The target was the probable serine/threonine kinase gdt4 from Paramuricea clavata, possibly just one domain of it.

Target sequence: MECYGIDGRSITLAEAAETSMFTSERQWVDVLLACAKAISQIHTKGYINCDLKGDNIVINKVNKGFYPIVIDFGKMQKACEAKIKKLSTVEQEKYNKYHKHIAPEVVQGTHPPTKASDIYAFGLVISLICFYHKIENLRLIAVTCINGTPERRHTIDQIIDQLQSL

Starting nanobody (VHH), numbered sequentially along the chain: EVQLVESGGGVVQPGGSLRLSCVASRIITSLTTMAWYRQTPGNQRDWLATILRNGRLFYADSVKGRFTVSRDNAKNTVYLQMNSLRPEDTALYYCRDVRNDYWGQGTLVTVSS

Computed backbone of the complex, before any changes:
């Protein structure tokens, strides 16, 4: 699989959002659907990514289209092995400021990382796109991902259904 | 308040070159993502090129190899060097501060014989 940007280097989803290469709802829905399907594959196998963010999603050029690849990154783990990590108040403030993709229940130490914390992180990816491109239908989907109560977040398969209905 | 002012537009023959400048009223170019767009009457603004905060460069296929973006932090200025100009490059050219969504007023480029 070949990864490179316009200048011979790969482009991340965060960079693509900022460059305005994709501006239409259809283009971003297609990118996000590819991402969601990749997340569904690891969730079905009982794994969680734990570090989903636009900087960790590489977009590859295929003909005239771009297709994101969610690459297994060094923080992927089995959901059944994930543990609560207790953070000091100072550490929690650092996460809330610099690592906003980490779900609040994980930062607060009330839950281990879960599939729902991956969904929260994916919601922040969708929110980044909405920040630059103002796509209301995607903003509505992001809201279903970022509920403060992890049990009320949509599953990845529900998000796939939402994206497919657009 | 931040103002972006484009300059350097004008009339040039096909095959010619122009360098556009975008000057910000305060220092924003070294710490922000800047982009160039163009617009023809009746159409949406077309993205041309972006220089990210970290200096990475991205170009639309229509201008890749002909246009170059650069930045001079000391002058708080972003440039668009346009070479091998064609009549279809005739447009109003804009610079943009992407994160803050500031736009300049544009500078007109006309490519005609």

All structures were computed, and the effect of each replacement was judged from a prediction of the interface rather than measured.

The first step, L52I/V98Y, was strongly disfavored by the calculation. In the starting design, L52 in CDR2 had rested against the target's helical residues E15 and E18, and V98 in CDR3 against the target's Y132. The variant could not be placed reliably. Earlier branching at 52 or a bulky ring at 98 may have spoiled the fit, and the starting design remained the reference.

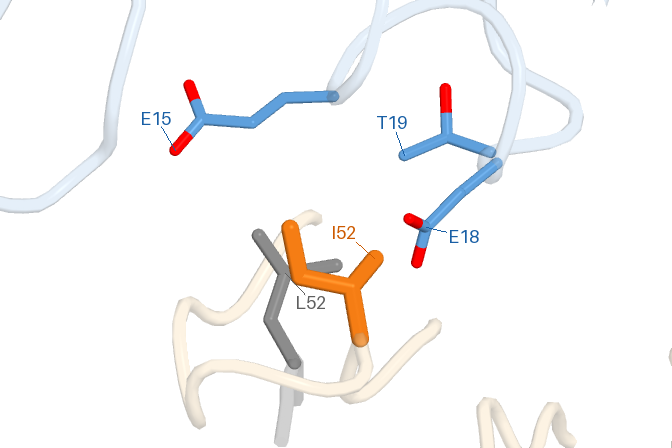
L52I beside target E15, E18 and T19, with the old side chain in gray, the new one in orange and target residues in blue. Dashes in these pictures mark polar contacts in a single prediction; some don't hold up in repeat predictions, and the text doesn't count them.

T33A/F58I was favored and became the reference. T33 in CDR1 had hydrogen-bonded to target E18, which alanine only grazed. F58 in CDR2 had covered target I11, T19 and M21, while isoleucine kept just T19. The binder's R99 also gave up its bonds to target E18 and Y132 and settled against F131. Smaller side chains perhaps seated the nanobody more comfortably, though the mostly lost contacts did not explain the gain.

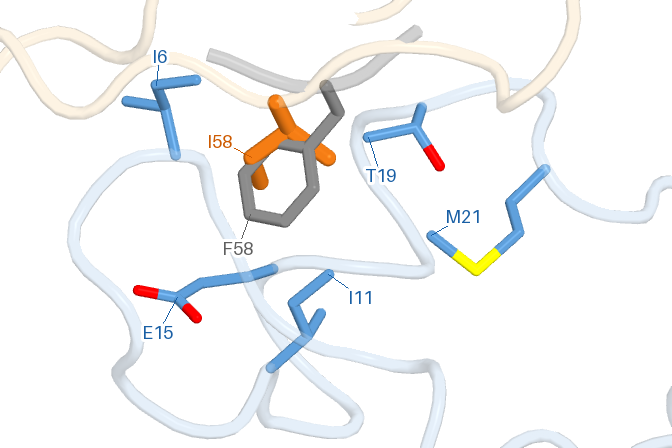
F58I with target I6, I11, E15, T19 and M21.

R96Y/R99N, both in CDR3, was expected to hurt and was dropped. R96 had brushed target S20 and Y132, whereas tyrosine found no lasting partner. Asparagine at 99 traded the contact with target F131 for a hydrogen bond to Y132. That bond may have been poor compensation for a long side chain lying against an aromatic ring, or the loss of two positive charges may have mattered.

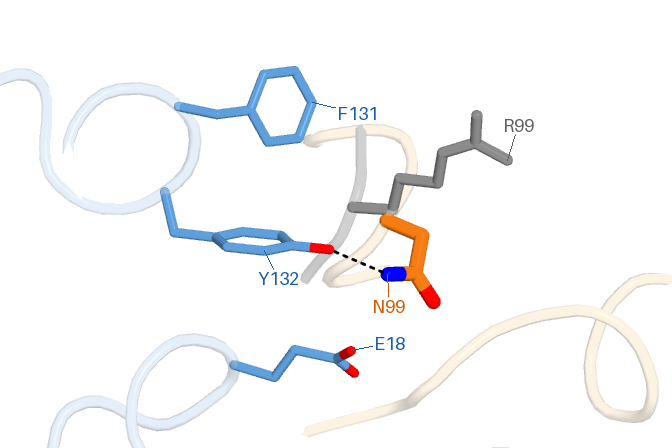
R99N with target E18, F131 and Y132.

The calculation favored L31D/Y59F, which was carried forward. Position 31 in CDR1 made no steady contact with either side chain. In CDR2, Y59 had been only just within reach of I6 in a target loop, and phenylalanine lay properly against it. A ring without a hydroxyl plausibly suited this nonpolar neighbor, although a contribution from D31 could not be excluded.

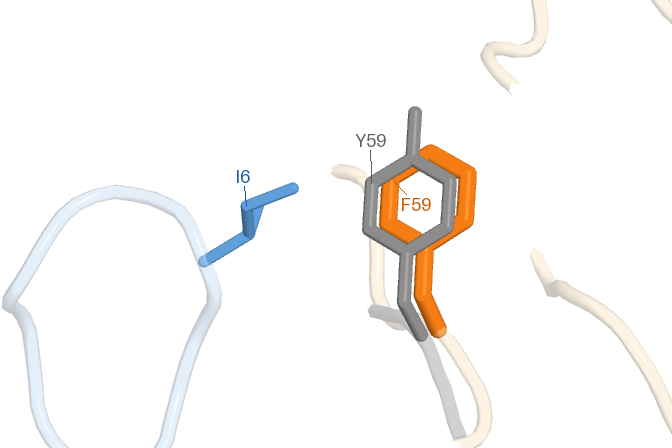
Y59F next to target I6.

R56Y/D101I was expected to hurt badly and was not kept. R56 in CDR2 had formed salt bridges with target D7 and E15 and hydrogen bonds to the backbone of R9 and S10, while D101 in CDR3 had no regular partner. The variant gave no trustworthy binding pose. Losing the arginine was the likelier cause, since tyrosine has neither its charge nor its several hydrogen-bond donors.

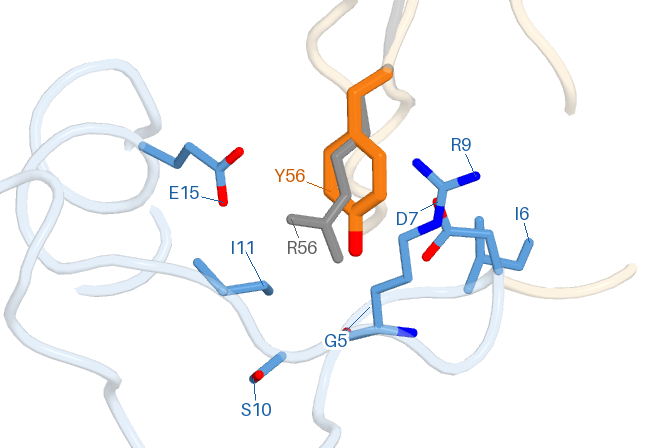
R56Y, laid onto the earlier design's pose, with target D7, R9, S10 and E15.

With R53L/N54S the prediction was essentially unchanged, and the reference stayed. Neither CDR2 position engaged the target consistently before or after, which probably explained why even removing a charge made so little difference.

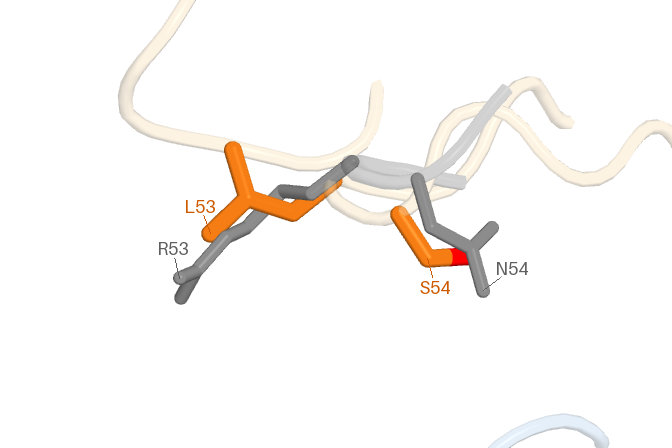
R53L/N54S, with no target residue close enough to be drawn.

The next step, T29F/L57I, was favored by the calculation and gave a new reference. Position 29 in CDR1 remained without a steady contact. L57 in CDR2 had scarcely reached target I6, but I57 formed a backbone-to-backbone hydrogen bond with it, and the binder's I58 gained contact with target E15. Isoleucine tends toward an extended backbone and may have aligned this stretch with the target loop, though its effect was not separated from that of F29.

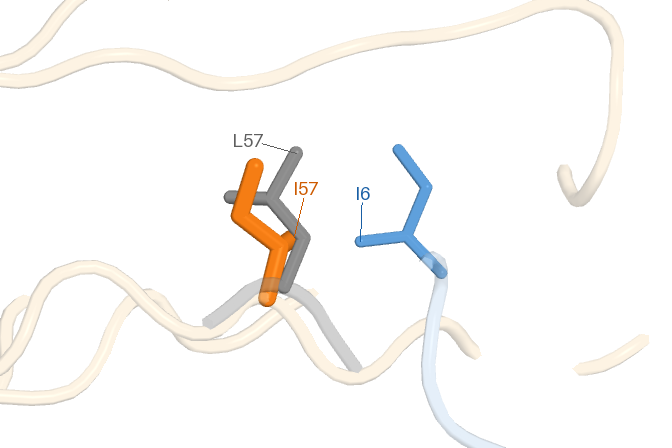
L57I beside target I6.

T50I/R56P was heavily disfavored and was discarded. The binder's T50, in CDR2, had sat against target T19, and R56 had tied together the D7 loop and E15. No dependable pose emerged. Proline could supply none of the arginine's bonds and would constrain the backbone beside I57, so the damage could not be pinned on the larger residue at 50.

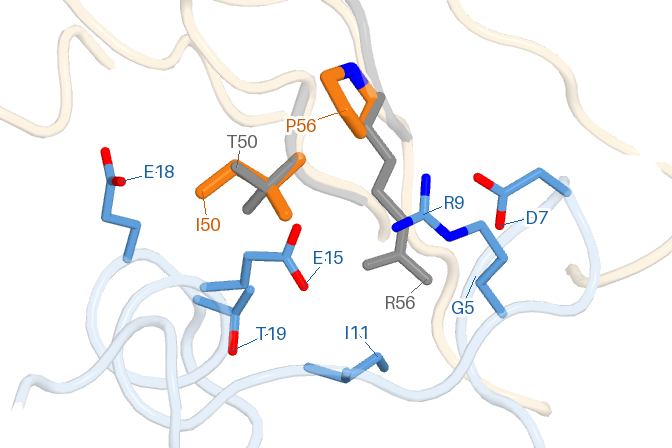
T50I/R56P, laid onto the earlier design's pose, with target D7, R9, E15 and T19.

A33E/F59L was also expected to hurt severely, leaving the reference in place. The binder's A33 had sat at the edge of target E18, and F59 against target I6. The variant's placement was uncertain. Glutamate at 33 would bring one negative charge close to another, a plausible cause, while leucine may have covered I6 differently from the ring.

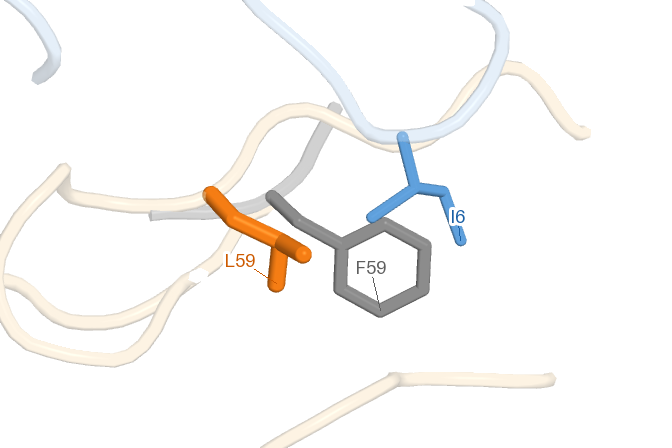
F59L next to target I6.

Restoring two starting residues with A33T/I58F was strongly disfavored, and the reference held. T33 regained its hydrogen bond to target E18, as did the binder's R99 its salt bridge. F58 added target Y4, G5 and M21 to the I11, E15 and T19 that isoleucine had by then been contacting. However, the binder's R56 no longer lay against target R9, nor R99 against F131. The result agreed with the earlier T33A/F58I step and showed that more contacts need not mean a better predicted interface.

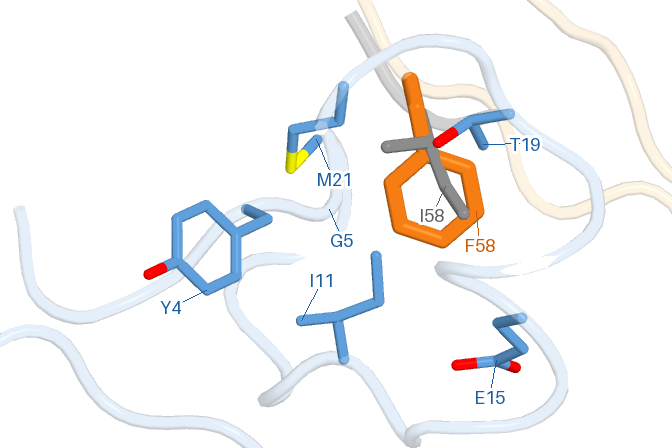
I58F among target Y4, G5, I11, E15, T19 and M21.

The calculation came out firmly against T50L/I58V, which was set aside. The binder's T50 and I58 had both leaned on target T19, with I58 also reaching I11 and E15. The variant had no credible pose. Leucine may have crowded T19, or valine may have been too short to fill the space beside it.

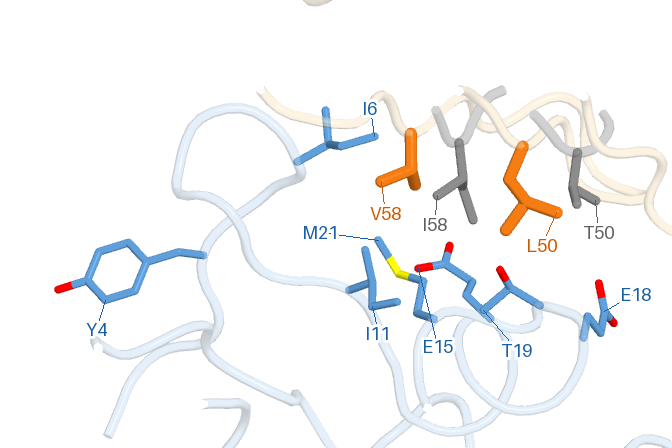
T50L/I58V with target I11, E15, E18 and T19.

At the same positions, T50R/I58Y was expected to hurt greatly and was not adopted. Again the complex could not be modelled with confidence. Both side chains grew where two compact residues had shared target T19, so crowding seemed likely. The nearby target acids evidently did not make an added arginine enough to rescue the pair.

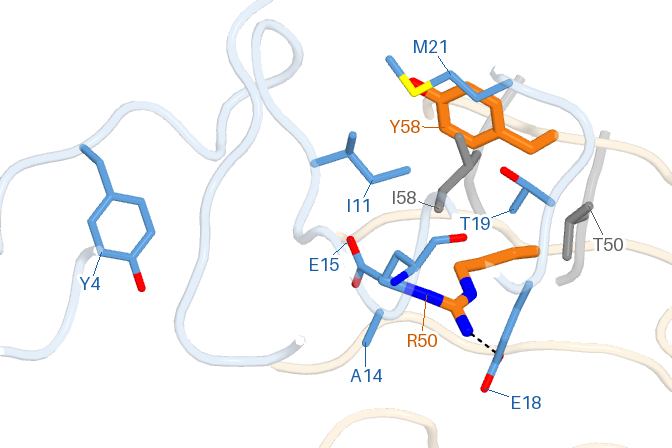
T50R/I58Y with target I11, E15, E18, T19 and M21.

A33F/R56Y was sharply disfavored and went no further. It put a large ring where the binder's alanine had just met target E18, and it removed the salt bridges from R56 to target D7 and E15. No reliable pose was found. Since the other variant containing R56Y had behaved the same way, this step said little about phenylalanine at 33.

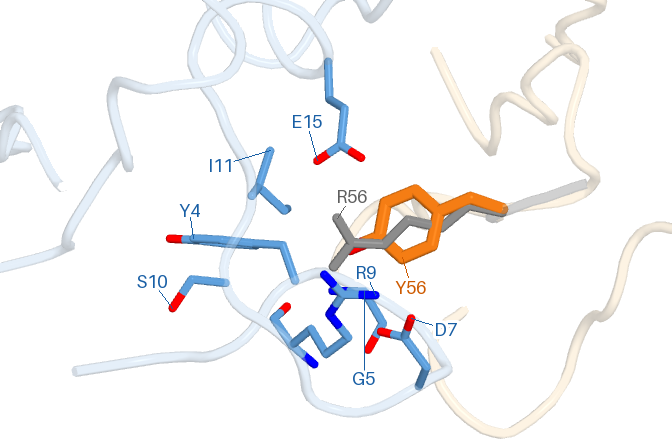
R56Y, laid onto the earlier design's pose, near target D7, R9, S10, I11 and E15.

A33H/L52F was likewise expected to do substantial harm, and the reference was retained. The binder's A33 and L52 had both faced target E18, with L52 also resting on E15. The variant lacked a convincing pose, perhaps because two rings could not fit against the helix where a methyl group and a leucine had been.

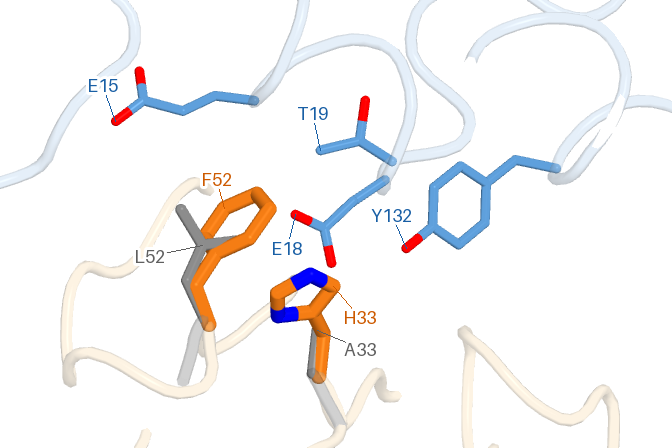
A33H/L52F, laid onto the earlier design's pose, with target E15, E18, T19 and Y132.

I58F/N100G was strongly disfavored by the calculation and was dropped. Phenylalanine at 58 kept target I11 and T19 but exchanged E15 for M21. Position 100 in CDR3 had no stable contact either way. This second reversion, made with A33 intact, pointed toward a preference for isoleucine at 58, although glycine could also have loosened CDR3.

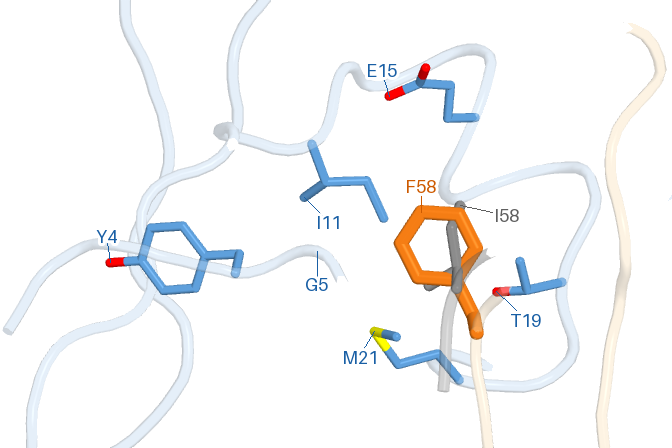
I58F with target I11, E15, T19 and M21.

F59P/R99K was expected neither to help nor to hurt, so the reference was unchanged. Proline still lay against target I6, and lysine against target F131. The binder's T50 gained a hydrogen bond to the backbone of target E18, while I58 lost target I11. Unless opposing effects cancelled, position 59 did not need an aromatic ring, and 99 accepted either long basic side chain.

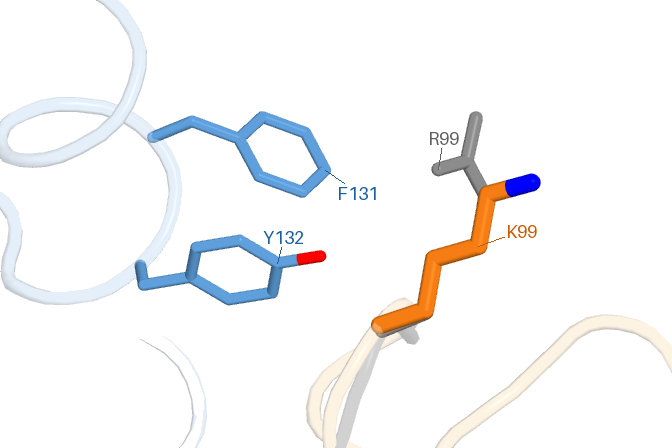
R99K beside target F131 and Y132.

The calculation heavily disfavored T50Y/F59V, and it was not carried forward. Tyrosine at 50 kept target T19 and bonded to the backbone of S20, but valine at 59 lost target I6 and the nanobody shifted. The binder's R53 now bonded to target E18 and Y132, while framework Y37 lost its hydrogen bond to target S20 and framework W47 left T19 and S20. The bulky tyrosine may have pushed the framework away.

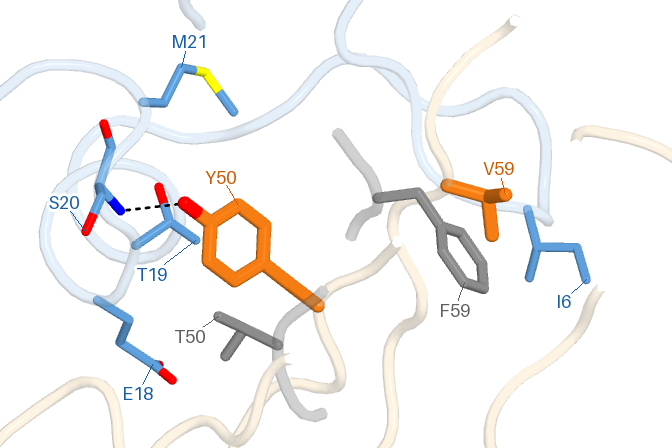
T50Y/F59V with target I6, E18, T19, S20 and M21.

R56K/I58H was expected to hurt considerably and was not kept. Lysine preserved the salt bridge to target E15 but lost D7 and the backbone bonds to R9 and S10. Histidine retained isoleucine's neighbors and added a hydrogen bond to E15, yet the pose moved and the binder's F59 left target I6. Positive charge alone seemed insufficient at 56, probably because lysine cannot bridge as many partners, though histidine may have shared the blame.

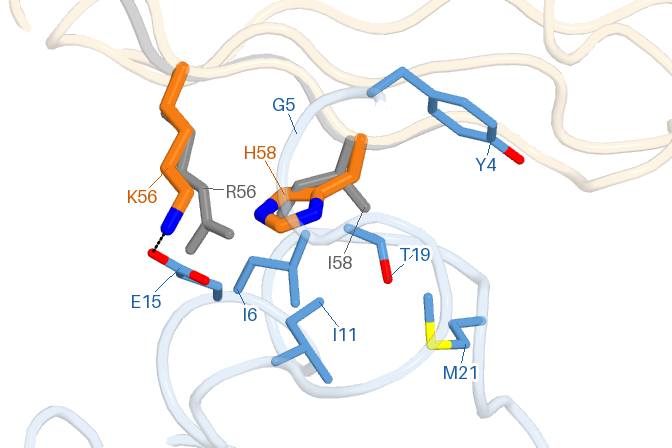
R56K/I58H with target I6, I11, E15 and T19.

The best design was therefore the reference reached with T29F/L57I. It carried T29F/L31D/T33A/L57I/F58I/Y59F, had a confidently predicted interface and was strongly favored over the start.

Its sequence: EVQLVESGGGVVQPGGSLRLSCVASRIIFSDTAMAWYRQTPGNQRDWLATILRNGRIIFADSVKGRFTVSRDNAKNTVYLQMNSLRPEDTALYYCRDVRNDYWGQGTLVTVSS

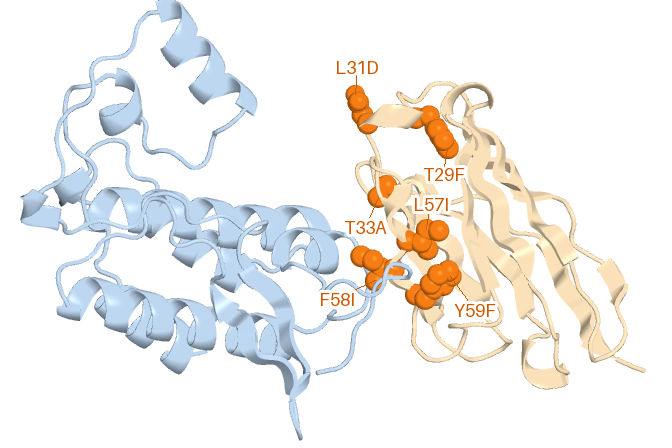
The whole final complex, with the target in pale blue, the binder in pale orange and side chains that differ from the start as orange spheres.

Overall, the predictions favored an interface carried mainly by CDR2. Arginine at 56 linked target D7 and E15 with the R9 and S10 backbone, isoleucine at 57 made a backbone bond to target I6, and isoleucine at 58 fitted among target I11, E15 and T19. Phenylalanine at 59 covered target I6, and proline appeared tolerable there. Against target E15, E18 and T19, the favored designs had alanine at 33, threonine at 50 and leucine at 52. Framework Y37 and W47 held the target's T19 to M21 loop, while V98 and a long basic residue at 99 met target Y132 and F131.

The predictions argued against replacing R56, enlarging 33, 50 or 52, placing an acid near target E18, or putting a ring at 58. Because replacements always came in pairs, these preferences remained inferences, but a compact fit that preserved the pose was generally favored over extra contacts from larger side chains.